The binder covers a surface of the target made of a short strand, the helical turn just before it, and a C-terminal helix with its trailing loop. Hydrophobic side chains lie here among several lysines, an arginine and an acidic tail. The target is a LytTR family transcriptional regulator DNA-binding domain-containing protein from Catenibacterium, possibly just one domain of it, and the binder is a 66-residue minibinder. Nothing here is tested in an assay: all structures and effects on binding are model predictions.

Target sequence: MNHIIYIHTHEHLTTIYTKEKNYHLYKPLKVVLKEIGSKQIVQINKNTCINTRYITKINQLDIYLNLEIFKLSYKYKNKFYEALKKKSEDF

Starting binder: GEYSELPYITFIVDDPKNGDIVVINLPRSLSKEKKVQRLVDVAKNSDISDEAKAEIMRKAEKVAAQ

Co-folded model of the target and the binder:
């Protein structure tokens, strides 16, 4: 399963959005994240995880993946920025 | 540390005049020259402040000097 862009869950259906196709799993988000096991995938709100590789900009609580905007909830803000900064390089 | 490096390098550039944090992800597999060109392209083509452009160019210079 390559090129995961983001993951969204609604009730018991978790959808993995990739560049090629979408995968629909009748599993909780927590289970799907464990199965994927990728450090690139970070939760940003109750129902959504994104792949940090595709972030282009952040404005307050708006996370941009190209032209799509995802909302960062306040509850997940600190863990999200922690994960992003661990991945950054400062020259 | 102990963890394998991710397959990309992440650059974070503050642009406080626009209230933005610019995030630039480059594949680690790119040549040094292509990494520099990607950073220059972001600085040139993005709607960001002159200060943020200058910071991206400084990062490009450091990459070139590696």
């Amino acid at each position: 399963m390559n090129h995961i862009i983001y993951i969204h869950t609604h009730e018991h259906l978790t959808t993995i959005y990739t560049k090629e196709k979408n995968y629909h799993l009748y599993k909780p988000l927590k289970v799907v994240l464990k199965e994927i096991g990728s450090k690139q995938i970070v939760q940003i709100n109750k129902n959504t995880c994104i792949n940090t590789r595709y972030i282009t900009k952040i404005n307050q609580l708006d996370i941009y993946l190209n032209l799509e905007i995802f909302k960062l909830s306040y509850k997940y803000k600190n863990k999200f920025y922690e994960a992003l900064k661990k991945k950054s390089e400062d020259f | 540390g102990e963890y394998s490096e991710l397959p990309y390098i992440t650059f974070i550039v503050d642009d406080p005049k626009n209230g933005d944090i610019v995030v630039i992800n480059l594949p680690r597999s790119l040549s040094k020259e292509k990494k520099v060109q990607r950073l220059v392209d972001v600085a040139k083509n993005s709607d960001i402040s002159d200060e943020a452009k200058a910071e991206i160019m400084r990062k490009a210079e450091k990459v070139a000097a590696q």

At the start, the binder's second strand pairs with the target's strand, with backbone hydrogen bonds from binder I21 to target I58 and from binder V23 to target T56. The binder's first strand runs along the target's tail, where binder T10 bonds to the backbone of E89. Each step mutates the best design so far and is compared with it.

The first step is I12L/I21L, and predicted binding is stronger. On the binder's first strand, L12 keeps the contacts isoleucine made with target L84 and S88 and adds K85. On the second strand, L21 retains the backbone bond to target I58, while its side chain shifts from target Y81 to I58. Leucine branches farther from the backbone than isoleucine, which may fit these surfaces better, though neither mutation can be credited alone. Both are carried forward.

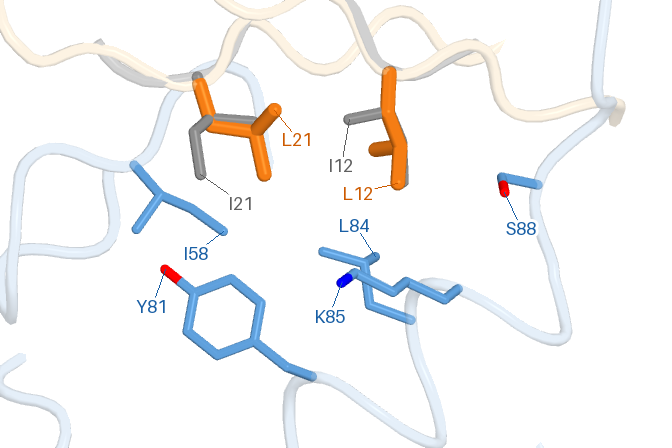
I12L and I21L near target I58, Y81, L84, K85 and S88, with old side chains in gray, new ones in orange and target residues in blue. Here and below, any dashes link polar atoms that lie close in one sampled model; only those that persist from model to model count as bonds in the text.

With D20E/L21A/K62R, the binder is predicted to bind far more weakly, and the model cannot place it reliably. Previously, binder D20 formed a salt bridge with target K57 and a hydrogen bond with N59, L21 lay against target I58, and K62 against target F91. Two of the mutations preserve charge, so the hydrophobic bulk lost at 21 is a plausible cause, but an unproven one.

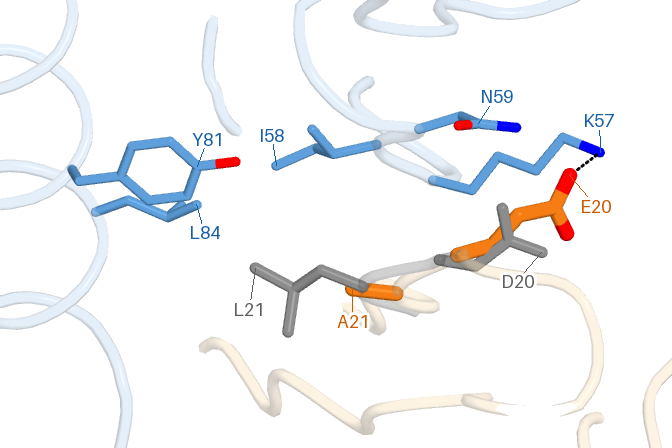
D20E and L21A near target K57, I58, N59, Y81 and L84.

K62N, in the binder's second helix, leaves predicted binding essentially unchanged. Asparagine rests against target F91 as lysine did, suggesting that this contact needs neither a long side chain nor a positive charge. The design keeps K62.

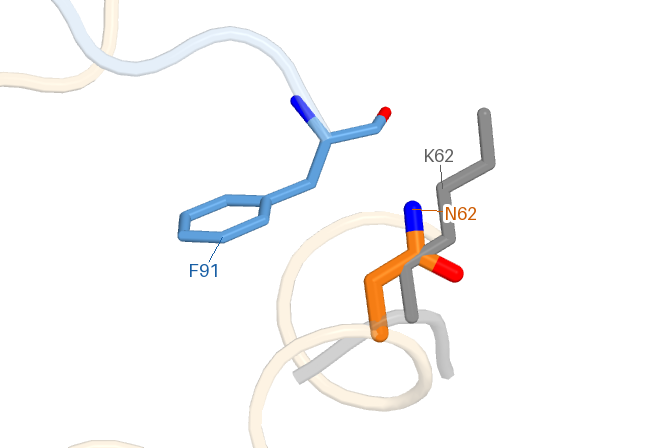
K62N beside target F91.

Next comes P27D, which is expected to help. This proline in the binder's second strand has no lasting contact with the target, whereas aspartate forms a salt bridge with target R53. Giving a nearby positive charge a partner probably explains the gain, and D27 is kept.

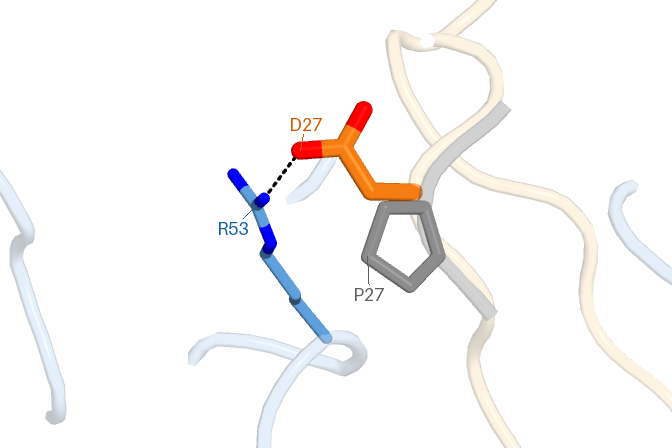
P27D beside target R53.

Y3N, in the binder's N-terminal loop, is computed to be favorable. Tyrosine lay against target K39 at the start, but in the best design so far it has no stable partner. Asparagine settles against target K87 and hydrogen-bonds to the backbone of S88. Its short amide seems to tether the loop to the end of the target's helix, and N3 joins the design.

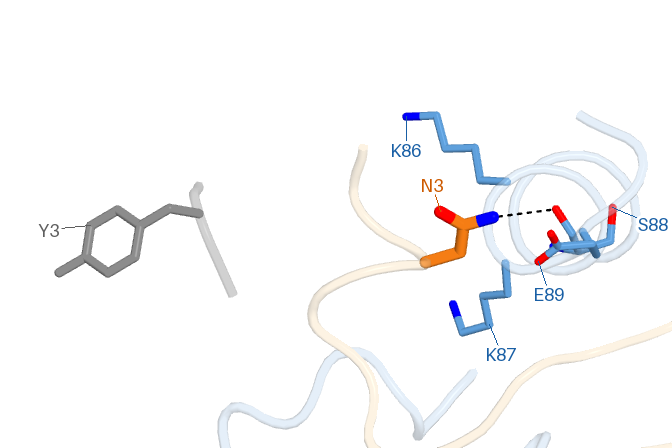
Y3N near target K86, K87, S88 and E89, with the old binder overlaid on the new pose.

For N3L/L6G/G19H, predicted binding is much weaker. Leucine at 3 has no side-chain hydrogen-bonding group and only grazes target K86, while glycine at 6 gives up the contact with target K87. H19 preserves the backbone bond to target N59. Binder K59 gains a bond to the backbone of target F91, but the bridge from D27 to target R53 disappears. A loosened N-terminal loop is a likely reason, though the mutations are not separated. All are discarded.

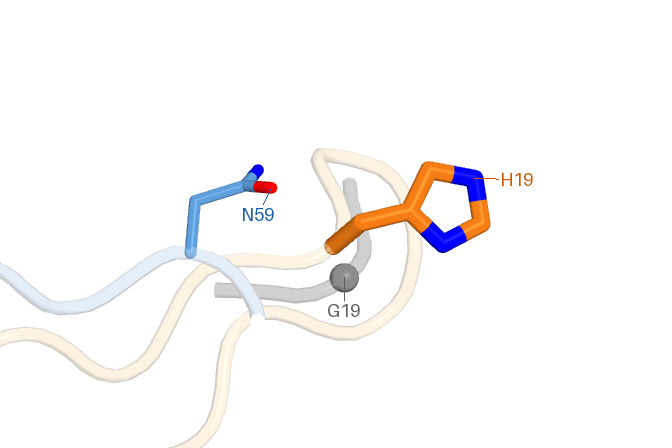
G19H beside target N59.

The I9M/N18R/V22I variant is predicted to bind more tightly. The mutated positions show little of why: M9 still lies against target E89, R18 keeps a backbone bond to target N59, and I22, like valine, only brushes target T56 and K57. Elsewhere, binder N3 adds a hydrogen bond to the backbone of target K87, and binder E5 forms a salt bridge with target K39. The benefit may be indirect, and the whole set is carried forward.

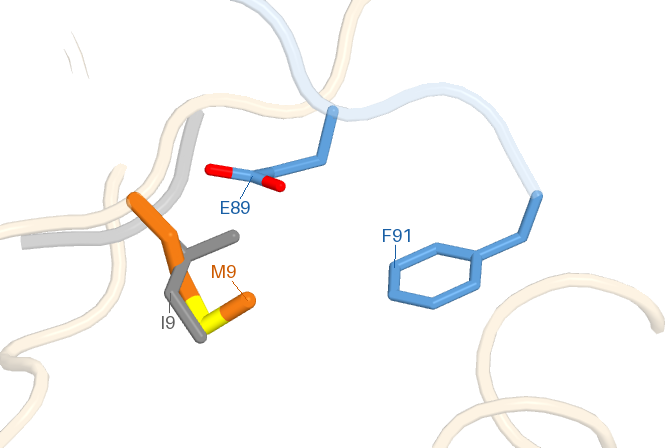
I9M near target E89 and F91.

I22V restores the starting residue and is expected to hurt. Valine still skims target T56 but no longer K57, while binder E2 gains contact with target K86 and binder K59 with target F91. Such marginal changes hardly explain the result. Still, the reversal shows that the model prefers isoleucine in this background, so I22 stays.

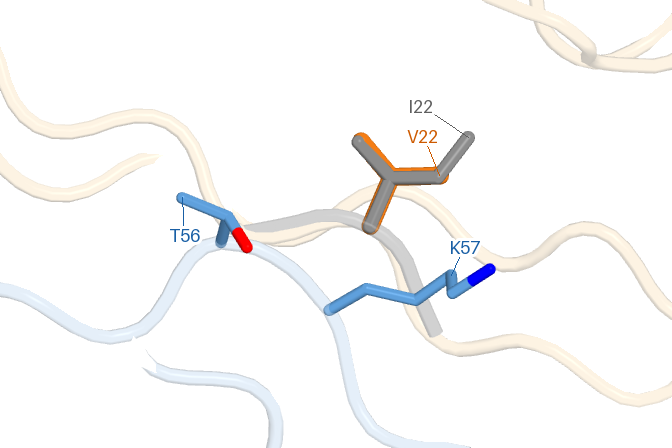
I22V near target T56 and K57.

L12Y is computed to be strongly unfavorable. Tyrosine stays against target L84 and S88 and even hydrogen-bonds to the backbone of L84, but the K85 contact goes, as do the bonds from binder N3 to target K87 and S88. The ring may be too bulky to sit against the helix without disturbing its neighbors, a cost that a new hydrogen bond need not repay. L12 remains.

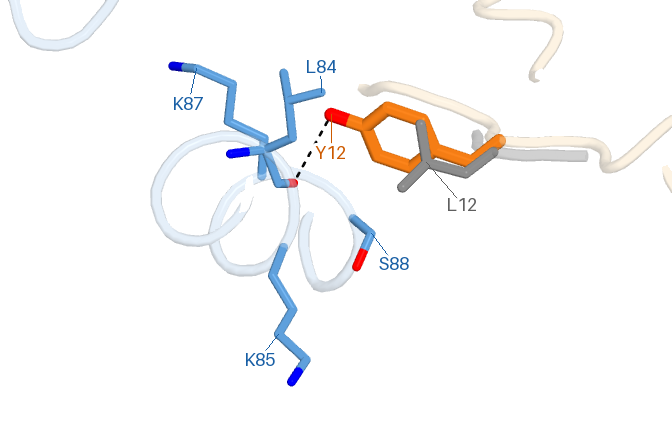
L12Y near target L84, K85, K87 and S88.

After R18G, in the loop before the binder's second strand, predicted binding is weaker. Position 18 keeps its backbone bond to target N59, but neighboring G19 loses its own. The bond from N3 to target K87 and the bridge from D27 to target R53 also vanish, although binder V23 gains contact with target I58, and binder K59 and V63 with target F91. Glycine may leave the loop too flexible. R18 is retained.

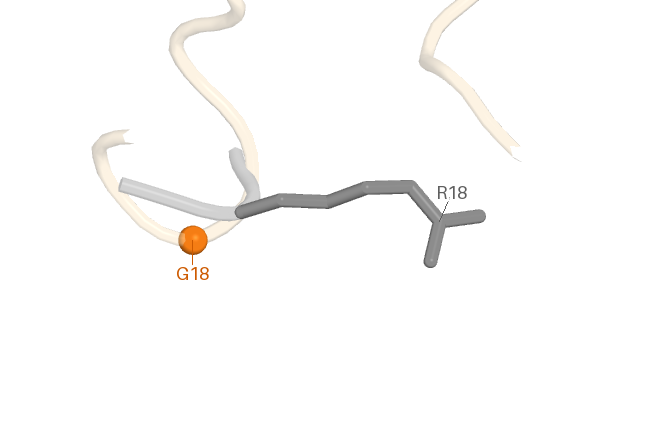
R18G, with no target residue close enough to be drawn.

F11L/L12T/D20E is expected to hurt considerably. Binder L11 still meets target E89 and F91, and E20 keeps the salt bridge to target K57 and the hydrogen bond to N59. The clearest local loss is at 12, where the smaller, more polar threonine leaves target L84 and K85 and scarcely reaches S88. Binder N3 and G19 also lose their hydrogen bonds to the target. Poor filling at 12 is the leading suspect, without being isolated, and none of these mutations is kept.

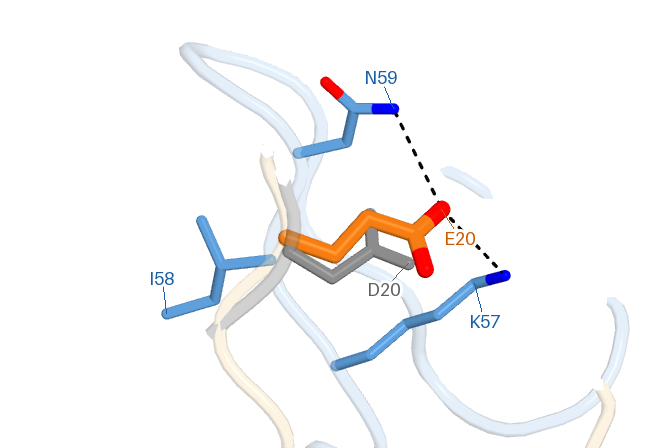
D20E near target K57, I58 and N59.

Returning to tyrosine with N3Y gives a binder predicted to bind more weakly. The ring lies against target K86 and K87, but the hydrogen bonds to the backbone of K87 and S88 are gone. New contacts from binder K59 and V63 to target F91 do not make up the difference. This agrees with the earlier Y3N step, and asparagine stays.

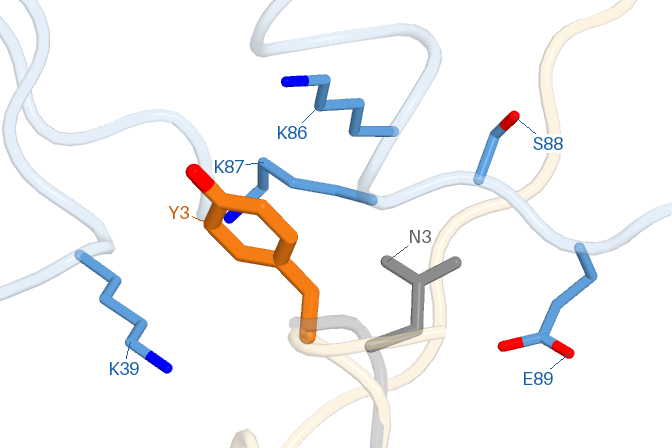
N3Y near target K39, K86, K87, S88 and E89.

L21V/N25R is computed to be highly unfavorable, and no dependable pose emerges. In the best design so far, L21 covers target I58, while N25 lies against target R53 and hydrogen-bonds to the backbone of T52 and R53. Valine shortens the hydrophobic side chain, and arginine puts a long, positive one beside the target's own arginine. Either could be responsible, and both are dropped.

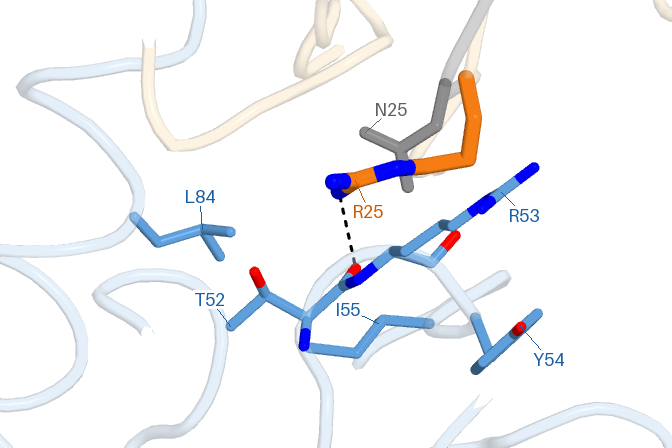
N25R near target T52, R53, Y54, I55 and L84.

With L12F/L21V/D27N, predicted binding is again far weaker and the binder's placement is uncertain. The mutations put a ring where L12 met target L84, K85 and S88, shorten the side chain facing target I58, and remove the charge paired with target R53. Their shares cannot be separated, although every variant with a smaller residue at 21 has lacked a reliable pose. The design is left as it was.

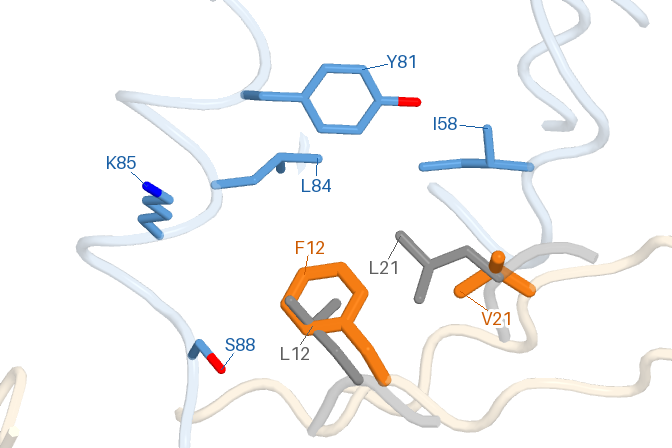
L12F and L21V near target I58, Y81, L84, K85 and S88.

Y8I, on the binder's first strand, is expected to hurt badly. Tyrosine lies against target Q40 and R53 and hydrogen-bonds to T52, whereas isoleucine keeps only the R53 contact. Binder N3 also loses its hold on target K87 and S88. The site appears to need the ring's reach, its hydroxyl, or both, so Y8 is kept.

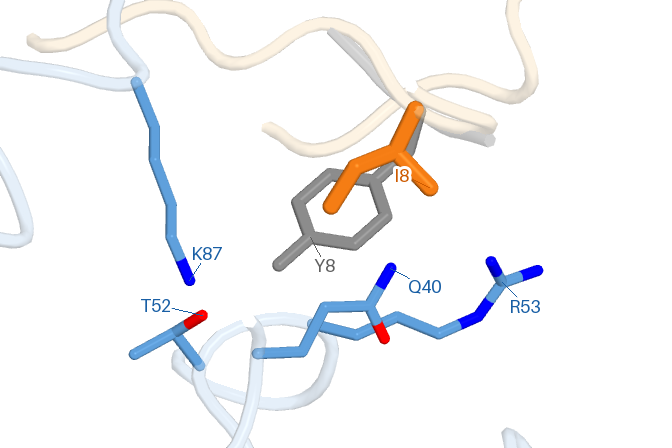
Y8I near target Q40, T52, R53 and K87.

The V23A variant is predicted to bind much more weakly, with no trustworthy pose. Valine sits in the middle of the strand pairing, against target I55 and T56 and bonded to the backbone of T56. Alanine could make the same backbone bond, but it buries less surface and favors strands less, which probably undermines the pairing. V23 stays.

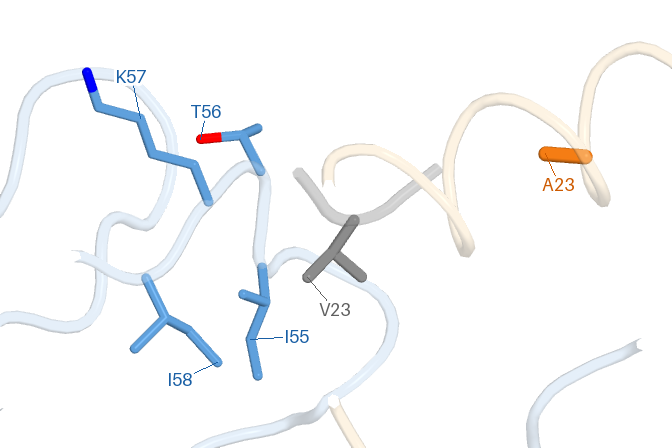
V23A near target I55, T56, K57 and I58, with the variant overlaid on the earlier design's pose.

For N3E, predicted binding is far weaker. Asparagine's contact with target K87 and its bonds to the backbone of K87 and S88 give way to glancing contacts with target K39 and K86. Glutamate might seem suited to these lysines, but it forms no salt bridge, and its carboxylate cannot donate hydrogen bonds. Together with the tyrosine and leucine variants, this suggests that the position needs a short hydrogen-bond donor. N3 is retained.

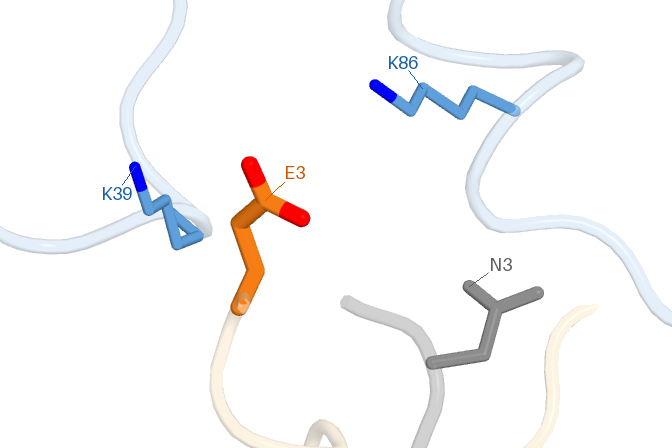
N3E near target K39 and K86, with the old binder overlaid on the new pose.

The best design overall carries Y3N/I9M/I12L/N18R/I21L/V22I/P27D. It is predicted to bind far more tightly than the starting binder, with a confidently modelled interface.

Final binder: GENSELPYMTFLVDDPKRGDLIVINLDRSLSKEKKVQRLVDVAKNSDISDEAKAEIMRKAEKVAAQ

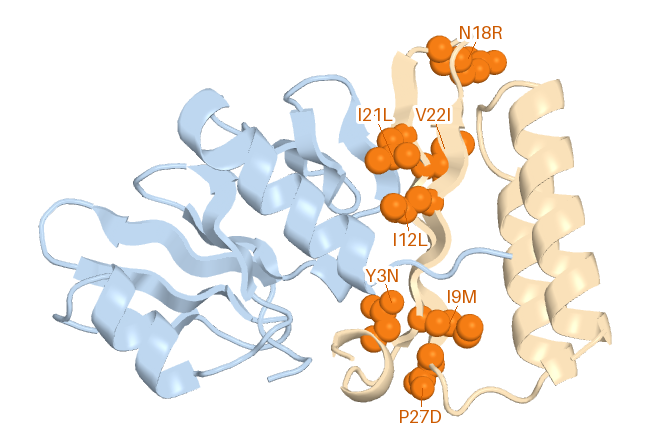
The final complex, with the target in pale blue, the binder in pale orange and side chains that differ from the start as orange spheres.

Against this target, the predictions favor a binder that pairs its backbone with target T56, I58 and E89 and supports that pairing with well-sized aliphatic side chains: valine at binder 23 against I55, leucine at 21 against I58, and leucine at 12 against L84, K85 and S88. The case for L21 rests only on combined mutations. They also favor tyrosine at 8 for target Q40, T52 and R53, asparagine at 3 for the backbone of K87 and S88, and aspartate at 27 for R53. Binder D20 and N25 supply polar contacts but are never changed alone. Isoleucine is preferred to valine at 22 and arginine to glycine at 18, while 62 accepts lysine or asparagine.

The predictions argue against shrinking residue 23, placing tyrosine at 12, trading the tyrosine at 8 for isoleucine, or putting a bulky or acidic residue at 3. Less certainly, they also discourage small residues at 12 and 21 and a positive charge at 25, next to the target's R53.